# A nanobody against ribosomal protein eL30

The surface we looked at lay on eL30, a protein of the large ribosomal subunit, from a Candidatus Helarchaeota archaeon. Our nanobody covered a lysine-bearing helix, the acidic start of another helix, and a loop carrying proline, phenylalanine and methionine.

Target: MIDVDNAIKIALKTGTVQIGSKKSINLVKNDQGKLVIVANNCPKDILEELRANSKFSDIKIYQYKGSNWDLGFLCGKPFMISTLVVLDPGDSDILKLQEESSN

Starting nanobody: QVQLVESGGGLVQAGASLRLSCAASGSIDSDDIENMGWYRQAPGKQRELVAAIEDDFGNTNYADSVKGRFTISRDRAKNMVYLQMNSLKPEDTAVYYCNFAYYPDGEVEASWGQGTQVTVSS

Predicted structure:
């Protein structure tokens, strides 16, 4: 069991993470990225788009415990974040969440 | 640069309605917009989310305190975002700020307006 909040912070600081649902959907469409993280209240349309485009890929989707407001705050942003994609985990152990994730 | 101008605030009685507008000026590509929203800050309080709208699907998010009373909408052609505020309460008194979250260089950033005062008297 990892500290998810800390893993996200470390990935943001030391890795490569694309924040935002528009960019996240595009990355998944192009089979880019290693892990998608979605807020607990991620809009259904966004989640369905992500699932449809990740169906035939190795990209897993992990549901964060907090709201898109909580995820935005965790990422140090003054706006809601419904979705982000981990491209490079950096020094984080965030990719361990792939074992708790689905397509 | 994107500059945001809020308008539509004022002093009203409890139960009244106001409509806030936010105009974006400058060059902005709609494909670079992640979401738009309204935030508010009362004296001595932290800035809080009021309403936001996501660009792709038009999904909205509202603070619990305003659900059913406030409606966010967007005119994509004019780069305008609106907040219709009905059944206003004294607790809604605050400076209201418009926010665009967008990707000017591939990284998401926020632009803020200068704010518009809404005062609701009992």
């Amino acid at each position: 069991m990892i500290d998810v909040d800390n893993a996200i912070k470390i990935a943001l600081k030391t890795g490569t993470v694309q924040i935002g649902s528009k960019k996240s959907i595009n990355l998944v469409k192009n089979d880019q990225g290693k892990l998608v993280i979605v807020a607990n209240n991620c809009p259904k349309d966004i989640l369905e788009e992500l699932r449809a485009n990740s169906k035939f890929s190795d990209i897993k989707i992990y549901q964060y415990k907090g709201s898109n407001w909580d995820l935005g705050f965790l990422c140090g942003k003054p706006f809601m974040i419904s979705t982000l994609v981990v491209l490079d985990p950096g020094d984080s152990d965030i990719l361990k969440l792939q074992e708790e994730s689905s397509n | 640069q994107v500059q945001l101008v809020e308008s539509g605030g004022g002093l009203v009685q409890a139960g009244a309605s106001l409509r806030l507008s936010c105009a974006a000026s400058g060059s902005i590509d709609s494909d670079d917009i992640e979401n738009m929203g309204w935030y508010r800050q009362a004296p001595g309080k932290q800035r809080e989310l009021v309403a936001a709208i996501e660009d792709d699907f038009g999904n909205t998010n509202y603070a619990d305190s305003v659900k059913g009373r406030f409606t966010i909408s967007r005119d994509r052609a004019k780069n305008m975002v609106y907040l219709q505020m009905n059944s206003l309460k004294p607790e809604d008194t605050a400076v209201y700020y418009c926010n665009f979250a967008y990707y000017p260089d591939g990284e998401v950033e926020a632009s803020w307006g200068q704010g518009t005062q809404v005062t609701v008297s009992s």

Every structure here, and every gain, loss or tie, came from computation rather than measurement. Positions are numbered sequentially along each chain, without an antibody scheme. A script chose the mutations, always in the nanobody, and each mutant was built on the best design so far and compared with it.

## CDR1 and CDR2, from target K22 to M80

We began with I to S at position 33, D to N at 56 and N to D at 61. The backbone of I33 had hydrogen-bonded to target K22, D56 had formed a salt bridge with that lysine, and N61 had rested on target M80. Predicted affinity was far lower, so the starting design stayed. The mutant had no reliable placement on the target, leaving the cause unclear.

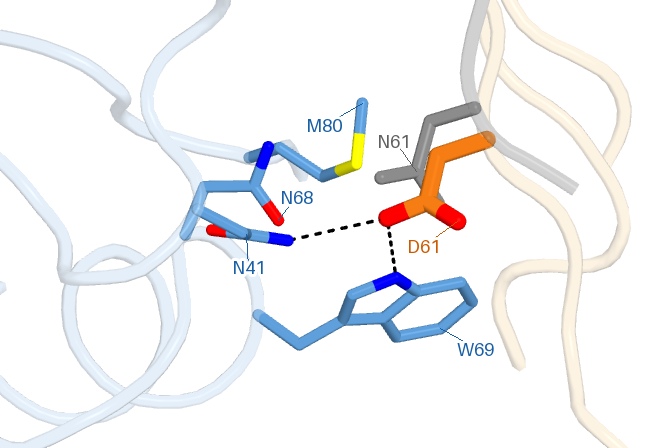
N to D at position 61 near target N68, W69 and M80, with the old side chain gray, the new one orange and target residues blue. In every panel, a dashed line is a polar contact in that particular model; the description keeps to bonds found in a majority of the models.

Next came D to A at position 55, D to L at 56 and F to Y at 57. Both aspartates had formed salt bridges with target K22, while F57 lay against target D45 and I46. This mutant ranked better, and we carried all three mutations forward. A55 made no lasting contact, L56 leaned on K22, and Y57 added a hydrogen bond to target E49. Those salt bridges were evidently dispensable, perhaps because leucine could cover the lysine's hydrocarbon stem.

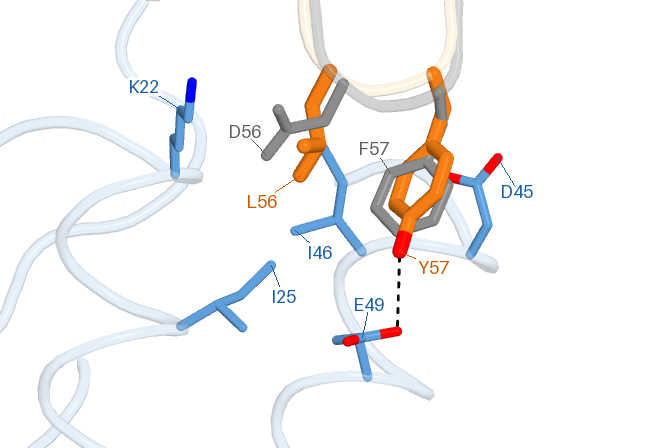
F to Y at position 57 and D to L at 56, with target K22, D45, I46 and E49.

Then we tried E to Q at position 34 with Y to R at 57. E34 had touched target G20 and hydrogen-bonded to the backbone of target S21; Y57 had held target D45, I46 and E49. The pair was predicted to impair binding severely and was dropped. No trustworthy complex emerged, although arginine might have seemed a natural partner for the acidic patch.

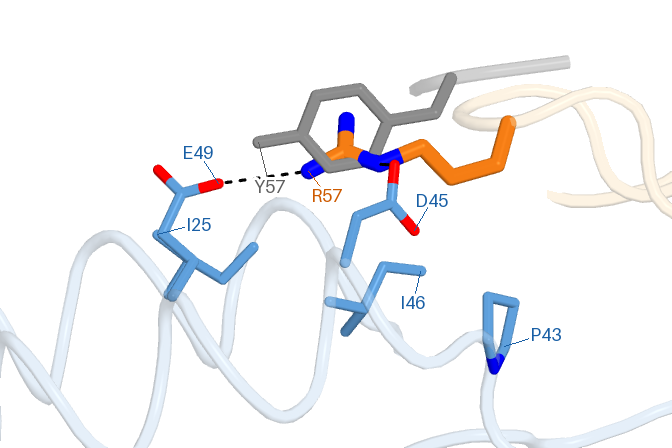
Y to R at position 57, with target D45, I46 and E49.

The following mutant combined E to D at position 54 with Y to A at 57, where both old residues had touched target I46. It was expected to be a weaker binder, and we set it aside. D54 only grazed target P43, and A57 had no steady partner. The shorter side chains probably left I46 uncovered.

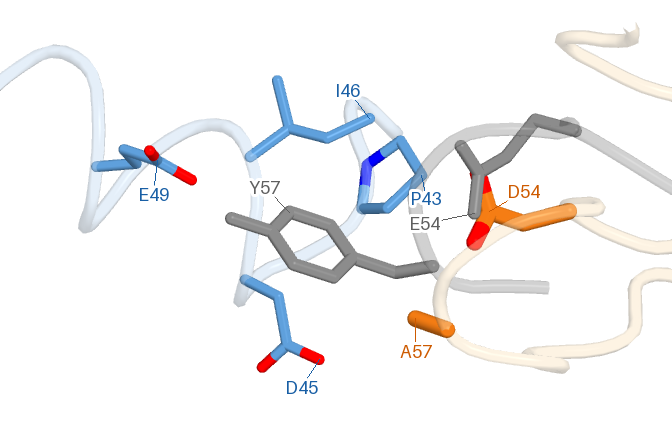
Y to A at position 57 and E to D at 54, with target P43, D45, I46 and E49.

We then changed A to K at position 52 and L to Q at 56, residues that had sat against target M80 and K22, respectively. This ranked far worse and was discarded. The model found no dependable pose. A long, charged lysine may have fitted poorly beside the methionine, but the glutamine could also have contributed.

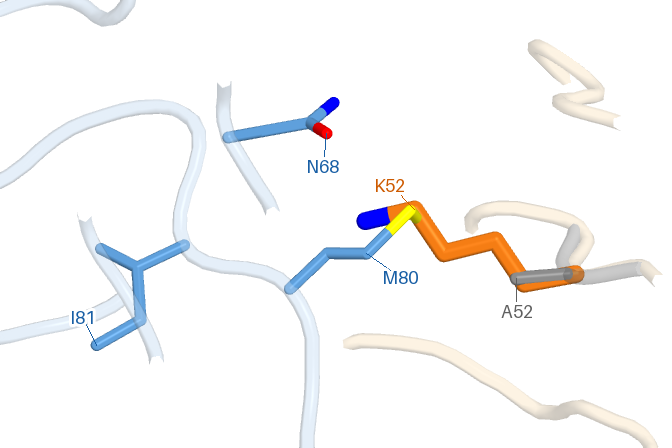
A to K at position 52, overlaid on the earlier design's pose, with target N68, M80 and I81.

N to W at position 59 replaced a residue that touched target P43 and hydrogen-bonded to target D45. It was expected to reduce affinity, so the asparagine stayed. Tryptophan preserved both interactions, and the contacts offered no explanation for the decline.

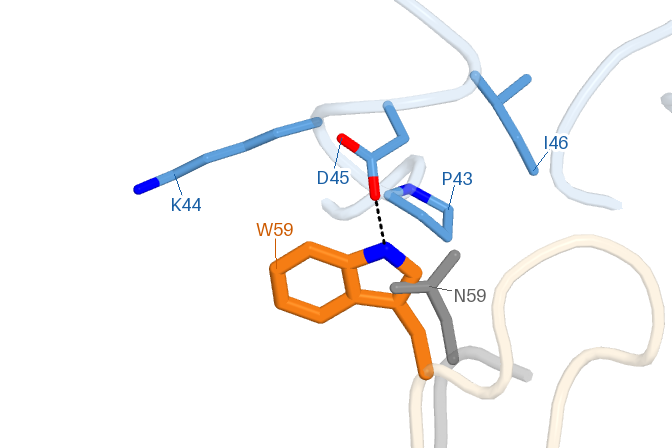
N to W at position 59, with target P43, D45 and I46.

## The margins of CDR1 and CDR3

D to S at position 29 altered a CDR1 residue with no steady target contact. Predicted affinity was essentially unchanged, and we kept the aspartate. Serine also stayed clear of the target, consistent with a position that mattered little.

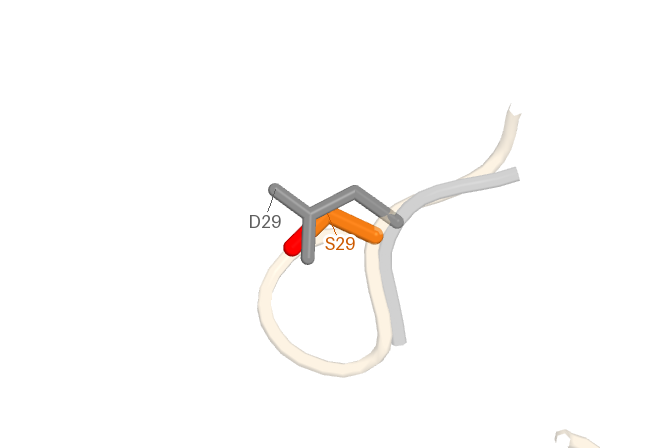
D to S at position 29, with no target residue near enough to draw.

P to V at position 104 altered a CDR3 residue that likewise lacked a steady partner. This was predicted to improve binding, and the mutant became the best design so far. Valine stayed off the target, but neighbouring Y103 gained contact with target K22 and a hydrogen bond to the backbone of target K23, while some contacts with target P78 disappeared. Removing proline's constraint may have let the loop settle differently.

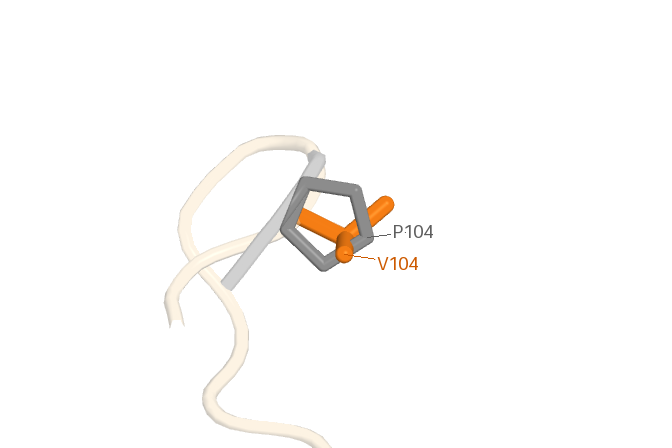
P to V at position 104, with no target residue within drawing range.

## Around target M80 and the neighbouring helices

We next paired A to W at position 52 with Y to A at 57. A52 had touched target M80, and Y57 target D45, I46 and E49. Predicted affinity was lower, and neither mutation was retained. W52 still met M80, but A57 merely brushed D45. Both mutants with alanine here had now declined, suggesting that the ring mattered, though neither tested it alone.

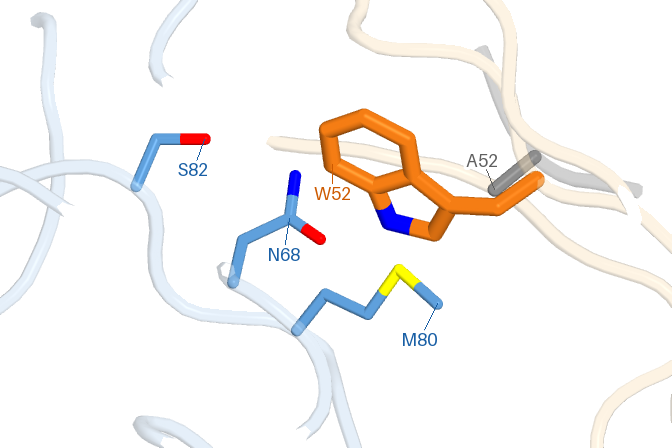
A to W at position 52, with target N68, M80 and S82.

N to F at position 35 replaced an asparagine that hydrogen-bonded to the backbone of target M80. The mutant ranked worse and was left behind. Phenylalanine lay against M80 but could not supply that bond, and nanobody N61 lost its contact with the methionine. Hydrophobic contact was apparently a poor substitute for the polar anchor.

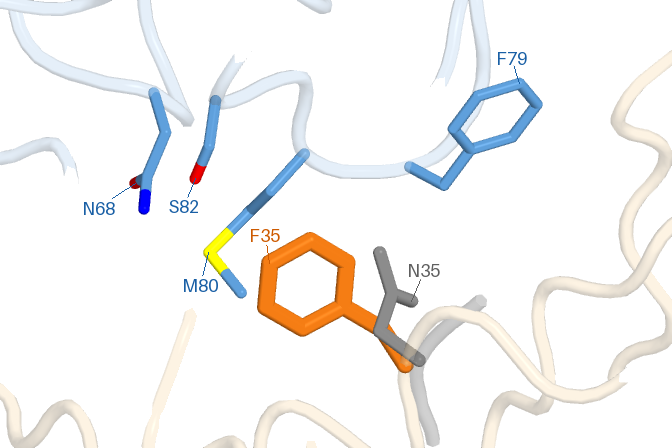
N to F at position 35, with target F79, M80 and S82.

E to Q at position 34 then appeared alone, at the residue that held target G20 and the S21 backbone. It was expected to reduce affinity, so glutamate remained. Q34 only skimmed target G20, F79 and M80, and nanobody N35 lost its bond to M80. Exposed backbone NH groups at the start of a helix welcome negative charge, which may explain the preference.

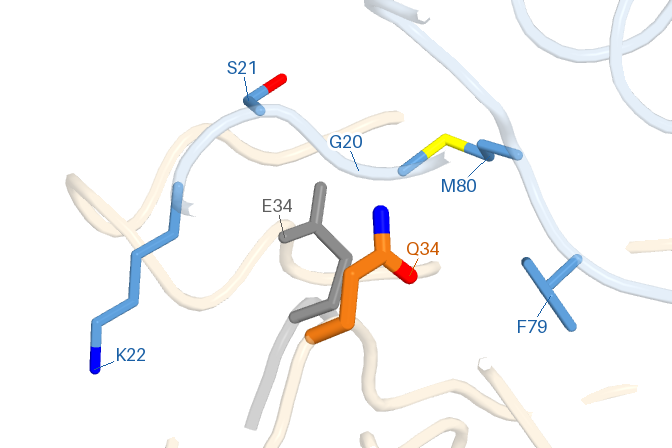
E to Q at position 34, with target G20, S21, F79 and M80.

Another mutant restored two starting residues, with Y to F at position 57 and V to P at 104. Y57 had hydrogen-bonded to target E49, while V104 had no steady contact. We got a design expected to be a weaker binder and kept tyrosine and valine. F57 still covered the helix without that bond, and nanobody Y103 lost its bond to the target K23 backbone. Either loss could have mattered.

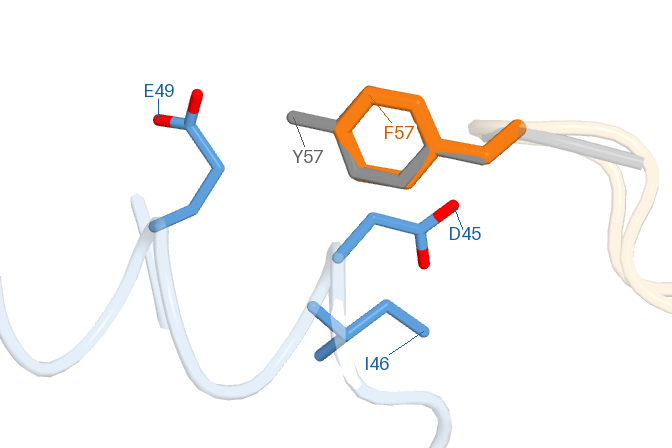
Y to F at position 57, with target D45, I46 and E49.

Then came N to Y at position 35, N to V at 61 and G to R at 106. N35 had bonded to the target M80 backbone, N61 had touched M80, and the G106 backbone had bonded to target Q18. Predicted affinity was much lower, and all three were dropped. V61 and R106 preserved their predecessors' contacts, while Y35 touched M80 and bonded to target S82. The missing M80 backbone bond again looked suspect, but the contacts did not account for so large a fall.

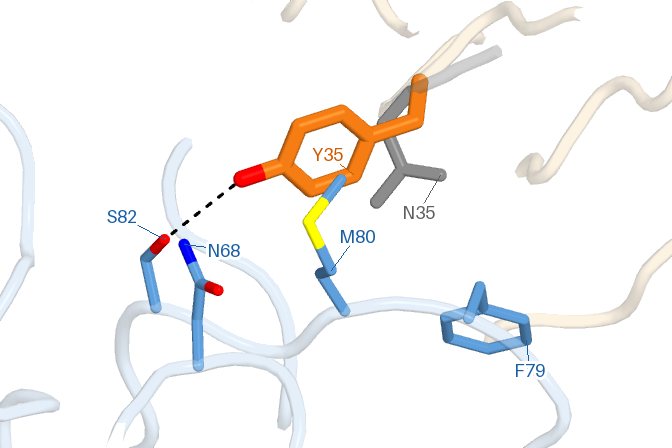
N to Y at position 35, with target F79, M80 and S82.

E to Y at position 54 replaced a glutamate that touched target I46 and sat near the like charge of target D45. This was predicted to impair binding and was not kept. Tyrosine spread over target P43, I46 and M80 and hydrogen-bonded to target N68 and S82. Yet nanobody N35 lost its M80 bond, so the bulky ring may have disturbed a more valuable interaction.

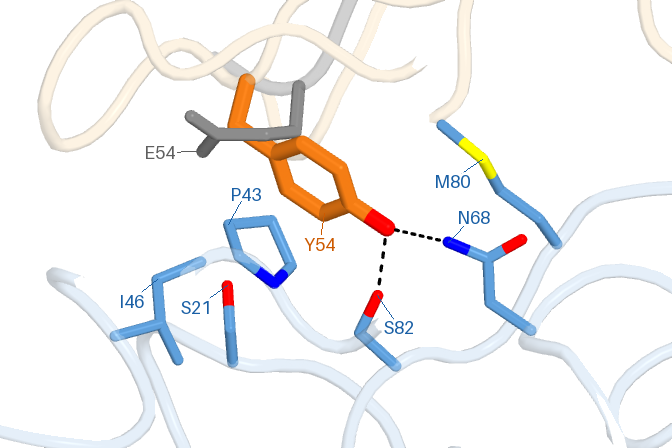
E to Y at position 54, with target P43, I46, N68, M80 and S82.

## The loops bearing target P43 and P78

We combined N to D at position 59 with N to Q at 99. N59 had touched target P43 and bonded to target D45; N99 had scarcely reached target P78 and F79. The pair was expected to enhance affinity, and both were carried forward. Q99 hydrogen-bonded to the P78 backbone and lay against F79, while nanobody E54 gained a bond to target S82. D59 stayed on P43 but brought like charge near D45. Glutamine's extra reach was a plausible benefit, though it was not tested separately.

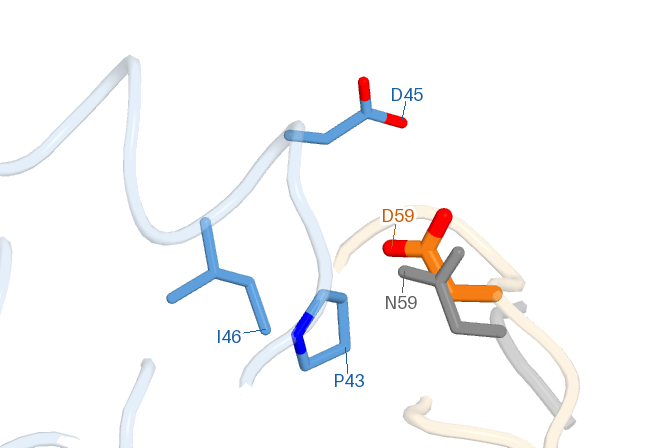
N to D at position 59, with target P43, D45 and I46.

We also tried A to E at position 52, I to L at 53 and D to N at 59. A52 had rested on target M80, I53 had grazed it, and D59 had touched target P43. The mutant ranked about the same, so the best design so far stood. E52 bonded to target N68, L53 made no steady contact, and N59 recovered the bond to target D45. Nanobody E54 lost its M80 and S82 contacts, so gains and losses may have cancelled.

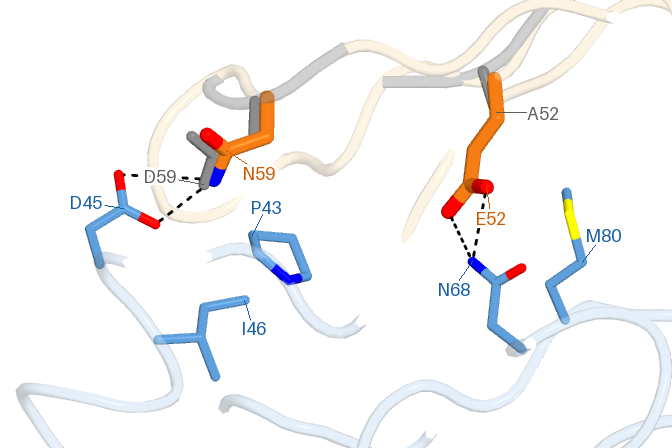
D to N at position 59 and A to E at 52, with target P43, D45, N68 and M80.

## The whole interface

The best design overall carried A55, L56, Y57, D59, Q99 and V104. It ranked far better than the start, and its interface was predicted with confidence.

Final nanobody: QVQLVESGGGLVQAGASLRLSCAASGSIDSDDIENMGWYRQAPGKQRELVAAIEALYGDTNYADSVKGRFTISRDRAKNMVYLQMNSLKPEDTAVYYCQFAYYVDGEVEASWGQGTQVTVSS

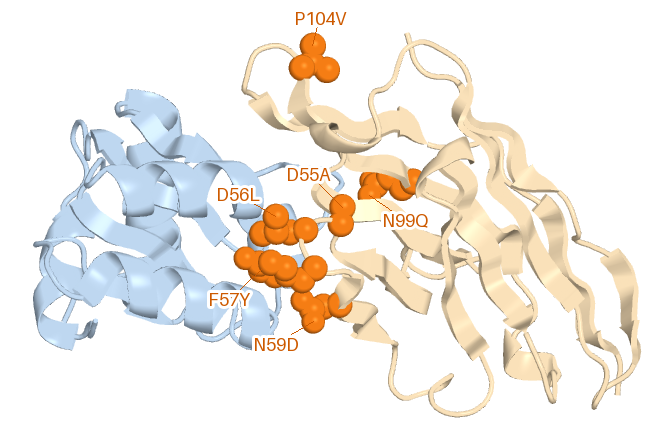
The final complex, with the target pale blue, the nanobody pale orange and the changed side chains as orange spheres.

What did this target want? The predictions favored polar anchors on its backbone: nanobody E34 at target S21 and K22, N35 at M80, Y103 at K22 and K23, and probably Q99 at P78. Around these, nanobody A52, A101, V108, A110 and W112 gave nonpolar cover to the target's P78 to M80 loop.

They also favored an aromatic ring at nanobody position 57 over target D45 and I46, although the bond to E49 was absent from the final model. Leucine at 56 served beside target K22, glutamate suited 54, and valine outranked proline at 104. The changes to avoid, by these predictions, were neutralizing E34, placing large rings at 35, 54 or 59, and probably trimming 57 to alanine.